The starting design was a nanobody (VHH) that lay against its target, a helix-turn-helix domain-containing protein from Lacticaseibacillus, mainly through its long CDR3 loop. All structures and binding effects described here were predicted by computation, and none was measured.

Target sequence: MAKTIANRDMVIALRRKRGEENTSMNELAKQTGVSVWTLRAILQSTGEKPTRPSTIAKLNKWLYQRV

Starting nanobody: QVQLVESGGGLVQAGGSLRLSCAVSGRSISRLSVGWFRQAPGKEREFVAGIYGRDGSTYVADSAKGRFTISRDNAKNSVYLQMDSLKPEDTALYYCAALLFLDSFRDAVAEMFTYWGQGTQVTVSS

The two are predicted to dock like this:
């Protein structure tokens, strides 16, 4: 079974851009369409967090306009 | 915006070859993971091959291994799928897709890709 992972580069980019824009966890959840619980787990990870394909797509969409 | 436009599809006899092109605009392909998917009638989109932007390494699905090669031309900001030894089973609509952050093409499913072309039809006659 294939696993989908929010890798280290993605996590680092999320942390940096959230910090640069001073985006709250609630606002990030609204902007990405990803739950606060899932976002907290990803942002606290070291790039090994198993993550749904749809969540990977949502986070990539959010990051594209920022990196 | 990332935009992808596929070309190079057509009708070809079994055993023949085609080269598909994916022209990418809006971002350098050196910063994207770009993959090819295909969809036969009545089936789900299936990963075929991908190329990582950072190092240009490639991954080809088992169904295409030894027959298809993925490559890129950074100057033209384009990705190519060379398809050799074509079989009627390769008949499908071929899509180019991309995303910014990808852990591995080994796990690639269509659901995780954000940017898609409109597709180019490949038809292989026996």
């Amino acid at each position: 079974m294939a696993k989908t992972i929010a890798n280290r580069d993605m996590v680092i980019a999320l942390r940096r851009k959230r910090g640069e824009e001073n985006t709250s966890m609630n606002e990030l959840a609204k902007q990405t369409g990803v739950s606060v619980w899932t976002l907290r787990a990803i942002l606290q990870s070291t790039g090994e967090k198993p993550t749904r394909p749809s969540t990977i797509a949502k986070l990539n969409k959010w990051l594209y306009q920022r990196v | 915006q990332v935009q992808l436009v596929e070309s190079g599809g057509g009708l070809v006899q079994a055993g023949g070859s085609l080269r598909l092109s994916c022209a990418v605009s809006g971002r350098s392909i050196s910063r994207l993971s770009v993959g090819w998917f295909r969809q036969a009638p009545g089936k789900e989109r299936e990963f075929v091959a991908g190329i990582y932007g950072r190092d240009g390494s490639t991954y080809v699905a088992d169904s295409a291994k030894g027959r298809f090669t993925i490559s890129r031309d950074n100057a033209k900001n384009s990705v190519y799928l060379q398809m050799d030894s074509l079989k009627p089973e390769d008949t499908a609509l071929y899509y180019c897709a991309a995303l910014l952050f990808l852990d591995s093409f080994r796990d690639a499913v269509a659901e995780m890709f954000t940017y898609w072309g409109q597709g180019t039809q490949v038809t292989v006659s026996s």

Residues are numbered sequentially along each chain, not by an antibody scheme. At the centre of the interface, the binder's Phe101 rested among the target's helical residues Asp9, Met10, Ala13, Asn60 and Leu63. The CDR3 backbone made hydrogen bonds from Leu100 and Phe101 to target Asn60, and from Leu102 to target Asn7. Later CDR3 residues covered the target's N-terminal loop and the helix around Pro53. On one flank, the binder's Val2, Gly26, Arg27 and Tyr115 surrounded target Tyr64, while CDR2 supplied a salt bridge from Arg54 to target Asp9. Each mutant was made from, and compared with, the incumbent, the best design up to that point.

## Mutant 1: L102F and D103N

These neighbouring CDR3 mutations gave a predicted loss, and the starting design remained the incumbent. Leu102 had bonded to target Asn7 through its backbone, and Asp103 had rested on target Ile5 and Asn7. The mutant could not be placed reliably on the target, so neither the added ring nor the lost charge could be singled out.

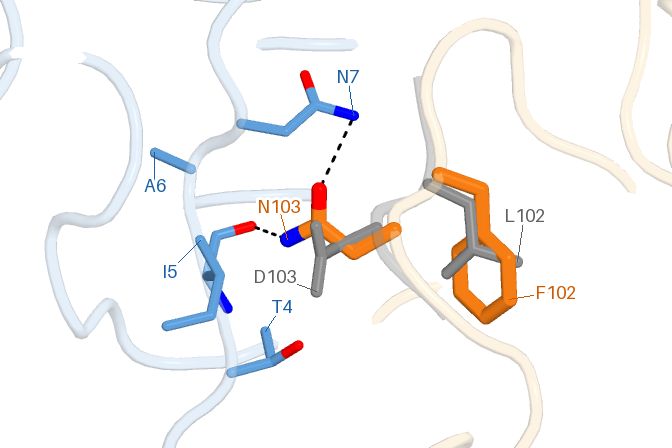
D103N and L102F beside target Thr4, Ile5, Ala6 and Asn7, with old side chains in gray, new ones in orange and target residues in blue. The close-ups each come from a single predicted structure, whose polar contacts are dashed; only those that persist from model to model count as bonds in the text.

## Mutant 2: F101Y

With F101Y, predicted binding was essentially unchanged, and the incumbent stayed. Tyrosine touched the same target residues as phenylalanine and kept the backbone bond to target Asn60. The site appeared to accommodate the hydroxyl without rewarding it.

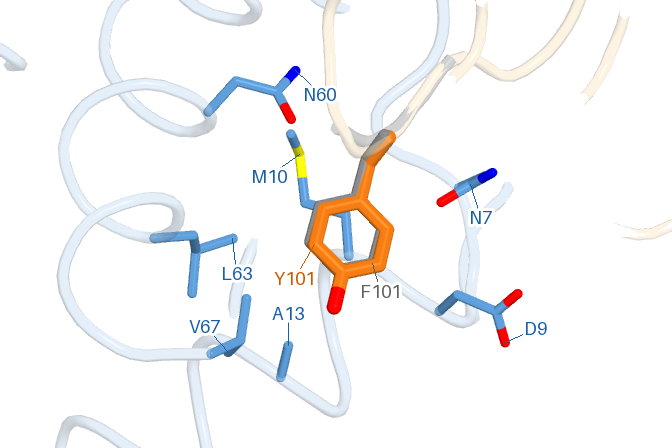
F101Y among target Asp9, Met10, Ala13, Asn60 and Leu63.

## Mutant 3: D103H

D103H made the nanobody more likely to bind, by the model, and was carried forward. Histidine kept the contact with target Ile5 but gave up that with Asn7. Nearby, the binder's Asp107 gained a hydrogen bond and packing with target Thr4, although its Thr114 let go of target Ala57 and Lys61. A largely neutral ring may suit the hydrocarbon of Ile5 better than a carboxylate does, or the benefit may have come through Asp107.

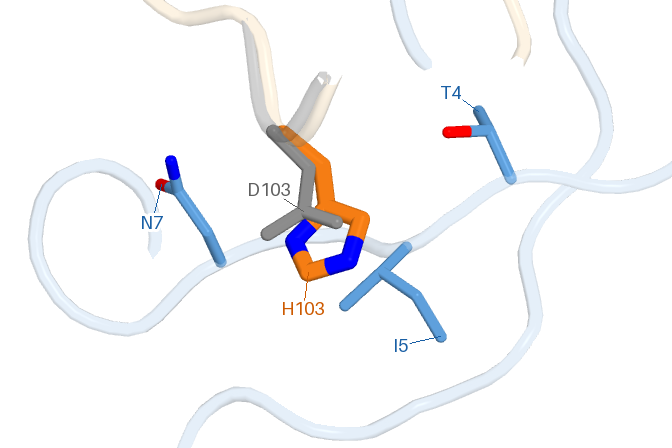
D103H beside target Thr4, Ile5 and Asn7.

## Mutant 4: G26F

The CDR1 mutation G26F brought a predicted loss and was set aside. In the incumbent, Gly26 only grazed target Tyr64. Phenylalanine packed against that ring, but the binder's Arg27 ceased to do so, and Thr114's recovery of its earlier contacts did not compensate. The new side chain may have displaced a useful neighbour, or the loop may have needed glycine's flexibility.

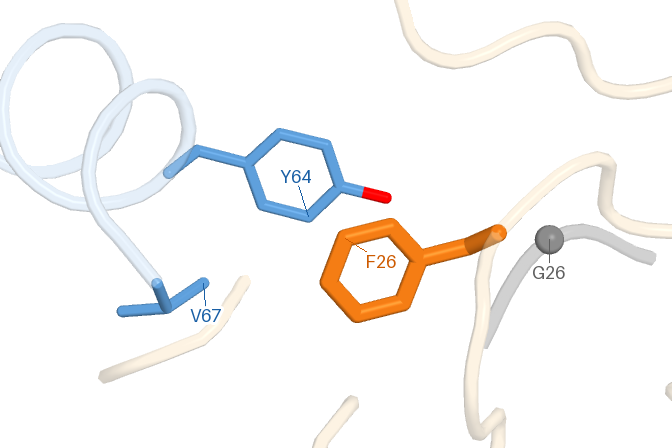
G26F beside target Tyr64 and Val67.

## Mutant 5: L102Y and E111S

Combining L102Y with E111S produced a large predicted loss, and neither was kept. Leu102 had bonded to target Asn7, and Glu111, further along CDR3, had lain against target Pro53 and Ser54. No dependable arrangement of the complex emerged. As in mutant 1, an aromatic residue at position 102 accompanied the loss, though shortening Glu111 could also have mattered.

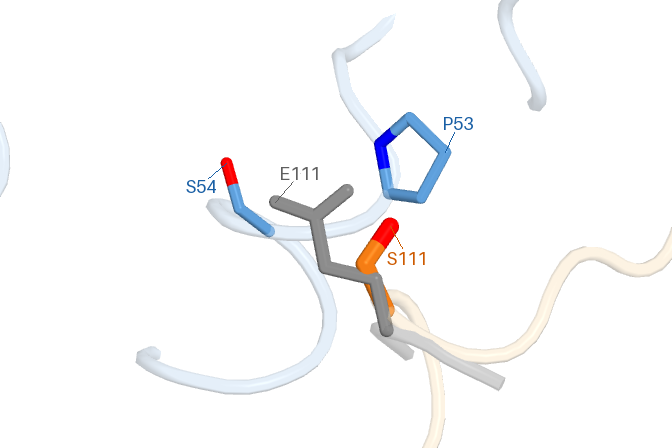
E111S beside target Pro53 and Ser54.

## Mutant 6: F101Y and Y115N

F101Y together with Y115N yielded a predicted gain and a new incumbent. Tyr101 held the central site and its backbone bond to target Asn60, though it no longer packed against that residue. Asn115 abandoned the contact that Tyr115 had made with target Tyr64. Meanwhile, the binder's Gln1 and Arg27 gained hydrogen bonds to Tyr64, and its Thr114 settled on target Ala57.

Since F101Y alone had been neutral, the smaller residue at 115 may have let its neighbours fit better. That earlier test lacked His103, however, so the gain could be assigned only to the pair.

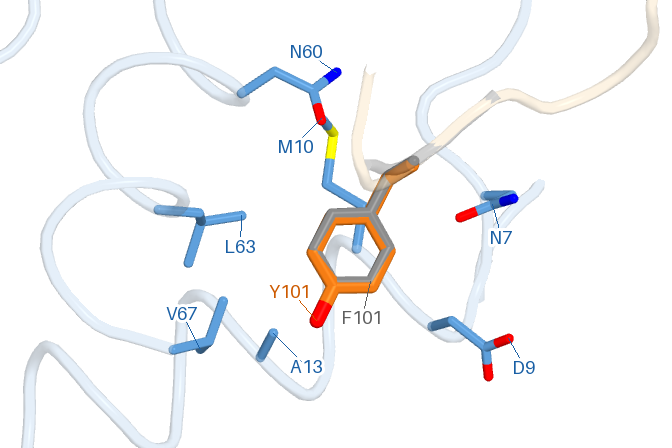
F101Y with target Asp9, Met10, Ala13, Asn60 and Leu63 around it.

## Mutant 7: L99Y and M112W

The mutant carrying L99Y and M112W was far less likely to bind, by the model, and was dropped. Leu99 had rested on target Asn60, and Met112 on target Thr4 and Pro53. Both CDR3 side chains became bulky, rigid rings. Crowding was a plausible cause, but there was no trustworthy structure in which to check it.

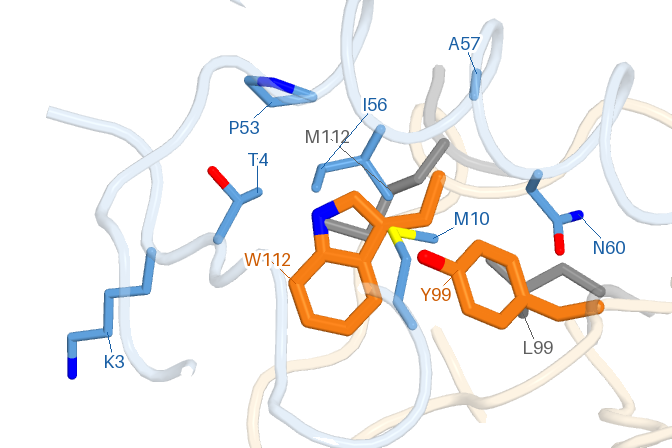
M112W and L99Y near target Thr4, Pro53, Ile56, Ala57 and Asn60.

## Mutant 8: L100F and Y101N

L100F with Y101N led to a large predicted loss, leaving the incumbent in place. Leu100 had packed against target Leu63 and Tyr64, while Tyr101 covered target Asp9, Met10, Ala13 and Leu63. The mutant had no well-defined binding mode. A small, polar asparagine would be expected to cover this mostly nonpolar patch poorly, although its effect was inseparable from that of the larger Phe100.

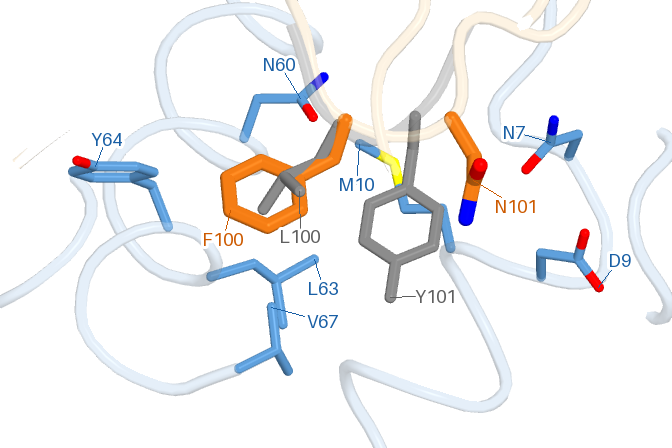
Y101N and L100F laid onto the earlier design's pose, near target Asp9, Met10, Asn60, Leu63 and Tyr64.

## Mutant 9: L100T

On its own, L100T registered a predicted loss and was not retained. Threonine preserved the backbone bond to target Asn60 but lost leucine's packing against target Leu63 and Tyr64. The binder's Arg27 also lost its bond to the backbone of target Val67, while Tyr101 regained packing with Asn60. The backbone bond alone was apparently insufficient, and leucine's nonpolar reach seemed to count as well.

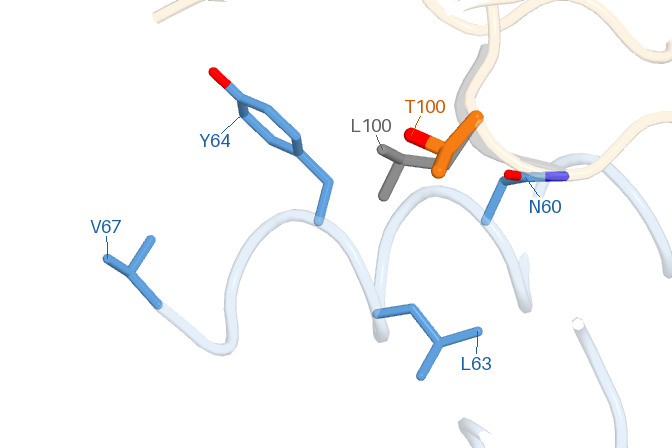
L100T beside target Asn60, Leu63, Tyr64 and Val67.

## Mutant 10: D107S and T114A

D107S and T114A left the nanobody less likely to bind, by the model, so the incumbent stood. Ser107 merely brushed target Lys3 and Thr4, without aspartate's hydrogen bond to Thr4. Ala114 made no lasting contact where threonine had met target Ala57, Asn60 and Lys61. Each truncation removed a CDR3 foothold, and either could have contributed.

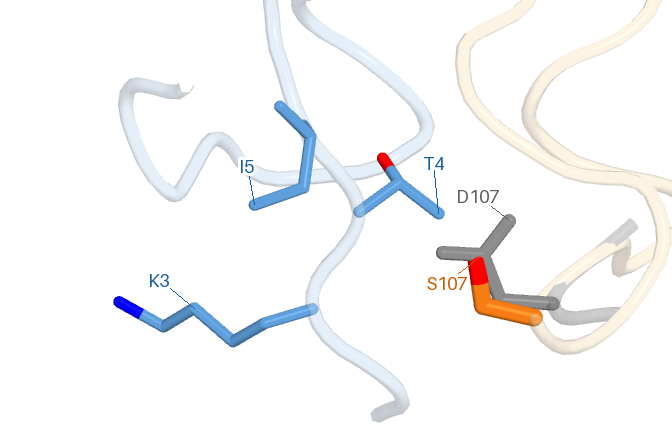
D107S beside target Lys3, Thr4 and Ile5.

## Mutant 11: L99W and L102F

For L99W with L102F, the result was a large predicted loss, and both were discarded. The two leucines had flanked the central residues, one touching target Asn60 and the other bonding through its backbone to target Asn7. The mutant's position on the target was uncertain. This fitted the earlier losses with aromatics at 99 and 102, though neither position had been mutated alone.

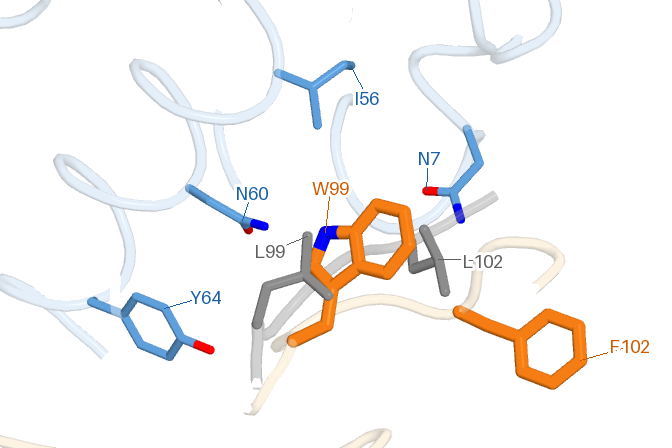
L99W and L102F near target Asn7, Ile56, Asn60 and Tyr64.

## Mutant 12: L99Y and L100G

Pairing L99Y with L100G made binding far less likely, by the model, and the incumbent was retained. Both leucines had engaged target Asn60, and Leu100 had also covered target Leu63 and Tyr64. No reliable complex was obtained. Glycine would remove that nonpolar cover and could loosen the backbone, perhaps compounding any crowding by Tyr99.

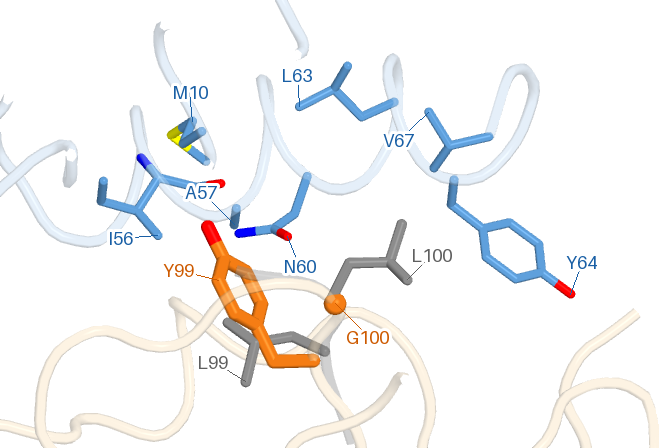
L100G and L99Y laid onto the earlier design's pose, near target Ile56, Asn60, Leu63 and Tyr64.

## Mutant 13: R27Y and M112A

R27Y in CDR1 and M112A in CDR3 caused a large predicted loss and went no further. Tyr27 still touched target Tyr64 and bonded to the backbone of Val67, but lacked arginine's bond to the Tyr64 backbone. Ala112 reached target Pro53 but no longer Thr4.

Elsewhere in the binder, Asp107 stopped packing against Thr4, and Gln1 and Val2 lost their bonds to Tyr64, which instead met the binder's Leu32 and Asn115. Both flanks of the interface thus seemed disturbed.

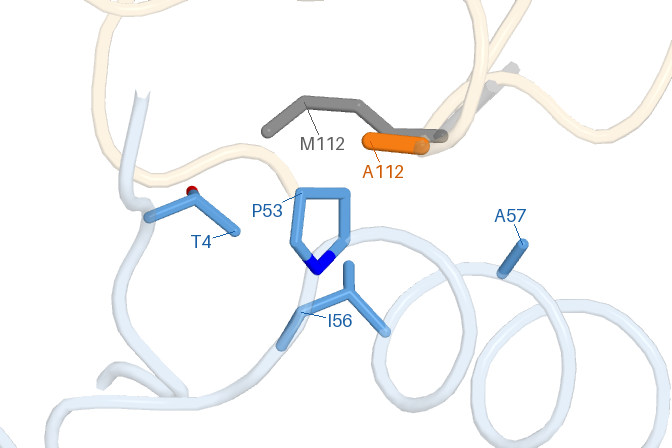
M112A near target Thr4, Pro53, Ile56 and Ala57.

## Mutant 14: D107G

The single mutation D107G gave a large predicted loss and was rejected. Glycine kept neither the hydrogen bond nor the packing with target Thr4. On the opposite flank, the binder's Gln1, Val2 and Arg27 lost hydrogen bonds to target Tyr64, although Leu32 and Asn115 gained contact with it. Together with mutant 10, this suggested that Asp107 anchored CDR3 and helped orient the whole nanobody.

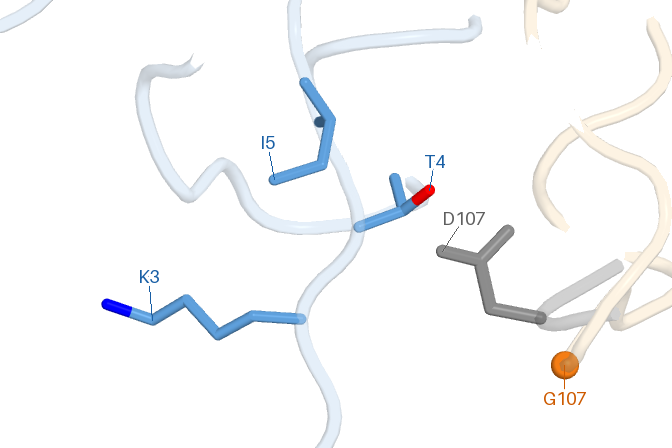
D107G beside target Lys3, Thr4 and Ile5.

## Mutant 15: R27M and Y101N

With R27M and Y101N, the nanobody was far less likely to bind, by the model, and the incumbent held. Methionine lacks the donor groups with which Arg27 had bonded to the target backbone at Tyr64 and Val67, and asparagine lacks the ring that had filled the central site. The complex could not be modelled with confidence. Both mutants containing Asn101 had now fared badly, each with a second mutation that could share the responsibility.

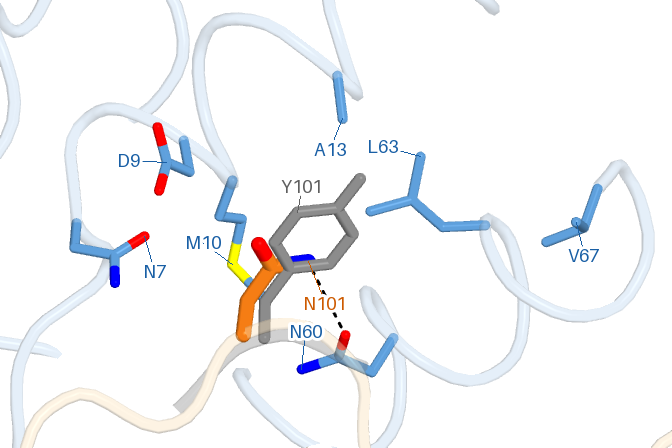
Y101N among target Asp9, Met10, Ala13, Asn60 and Leu63.

## Mutant 16: L102I and N115M

L102I combined with N115M delivered a predicted gain, and this mutant became the incumbent. Ile102 kept the backbone bond to target Asn7. Met115 packed against target Tyr64, where asparagine had made no stable contact, while the binder's Gln1 lost its bond to that residue. A flexible, nonpolar methionine may fit beside the ring more easily than the original tyrosine did. Isoleucine's branching might also have steadied the loop, and the two effects were not separated.

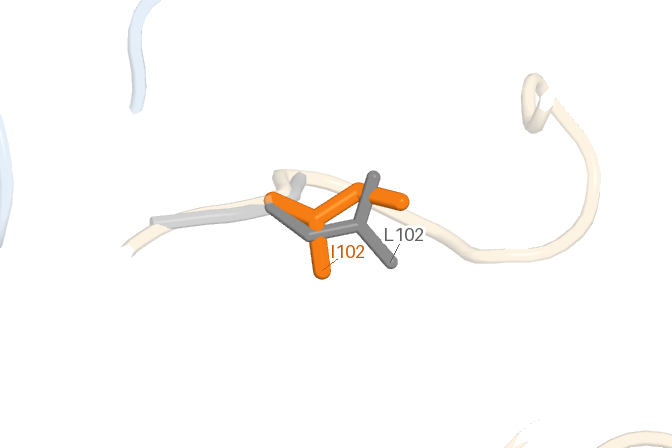
L102I, with no target residue close enough to be drawn.

## Mutant 17: R31K

The CDR1 mutation R31K made no appreciable difference to predicted binding and was not adopted. Arg31 had only skimmed target Val67, and lysine kept the charge without any persistent contact. The binder's Arg27 lost its bond to the Val67 backbone at no evident cost. Position 31 appeared to be peripheral.

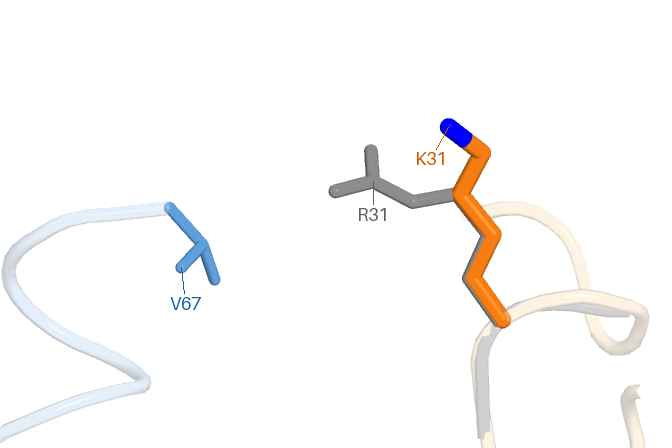
R31K near target Val67.

## The final design and the target's preferences

The best design was mutant 16, which differed from the start by F101Y, L102I, D103H and Y115M. It was far more likely to bind than the starting nanobody, by the model, and its interface was predicted with confidence.

Final nanobody: QVQLVESGGGLVQAGGSLRLSCAVSGRSISRLSVGWFRQAPGKEREFVAGIYGRDGSTYVADSAKGRFTISRDNAKNSVYLQMDSLKPEDTALYYCAALLYIHSFRDAVAEMFTMWGQGTQVTVSS

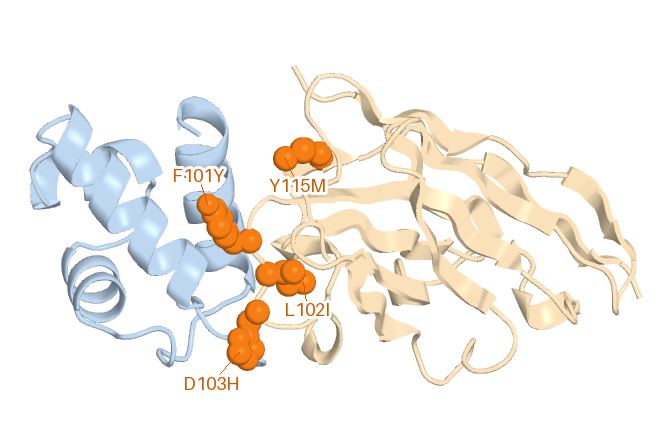
The whole final complex, with the target in pale blue, the binder in pale orange and the side chains that differ from the start as orange spheres.

The predictions favoured a CDR3 whose backbone at positions 100 to 102 bonded to target Asn60 and Asn7. On that backbone, they preferred leucine at 100, reaching target Leu63 and Tyr64, and phenylalanine or tyrosine at 101, over target Met10 and Ala13. Aliphatic residues suited positions 99 and 102 on either side.

Along the target's N-terminal loop, the favoured binder residues were histidine at 103, against Ile5, and aspartate at 107, bonded to Thr4. The binder's Val109, Glu111 and Met112 covered target Pro53, and its Thr114 met target Ala57. Target Tyr64 was best served by the binder's Val2, Arg27 and Met115, with glycine retained at 26.

The clearest changes to avoid, each a predicted loss on its own, were glycine at 107, a short polar threonine at 100 and a bulky phenylalanine at 26. Aromatics at 99, 102 or 112, asparagine at 101, replacement of Arg27, and shorter side chains at 111, 112 or 114 were also disfavoured, though only on the evidence of paired mutations.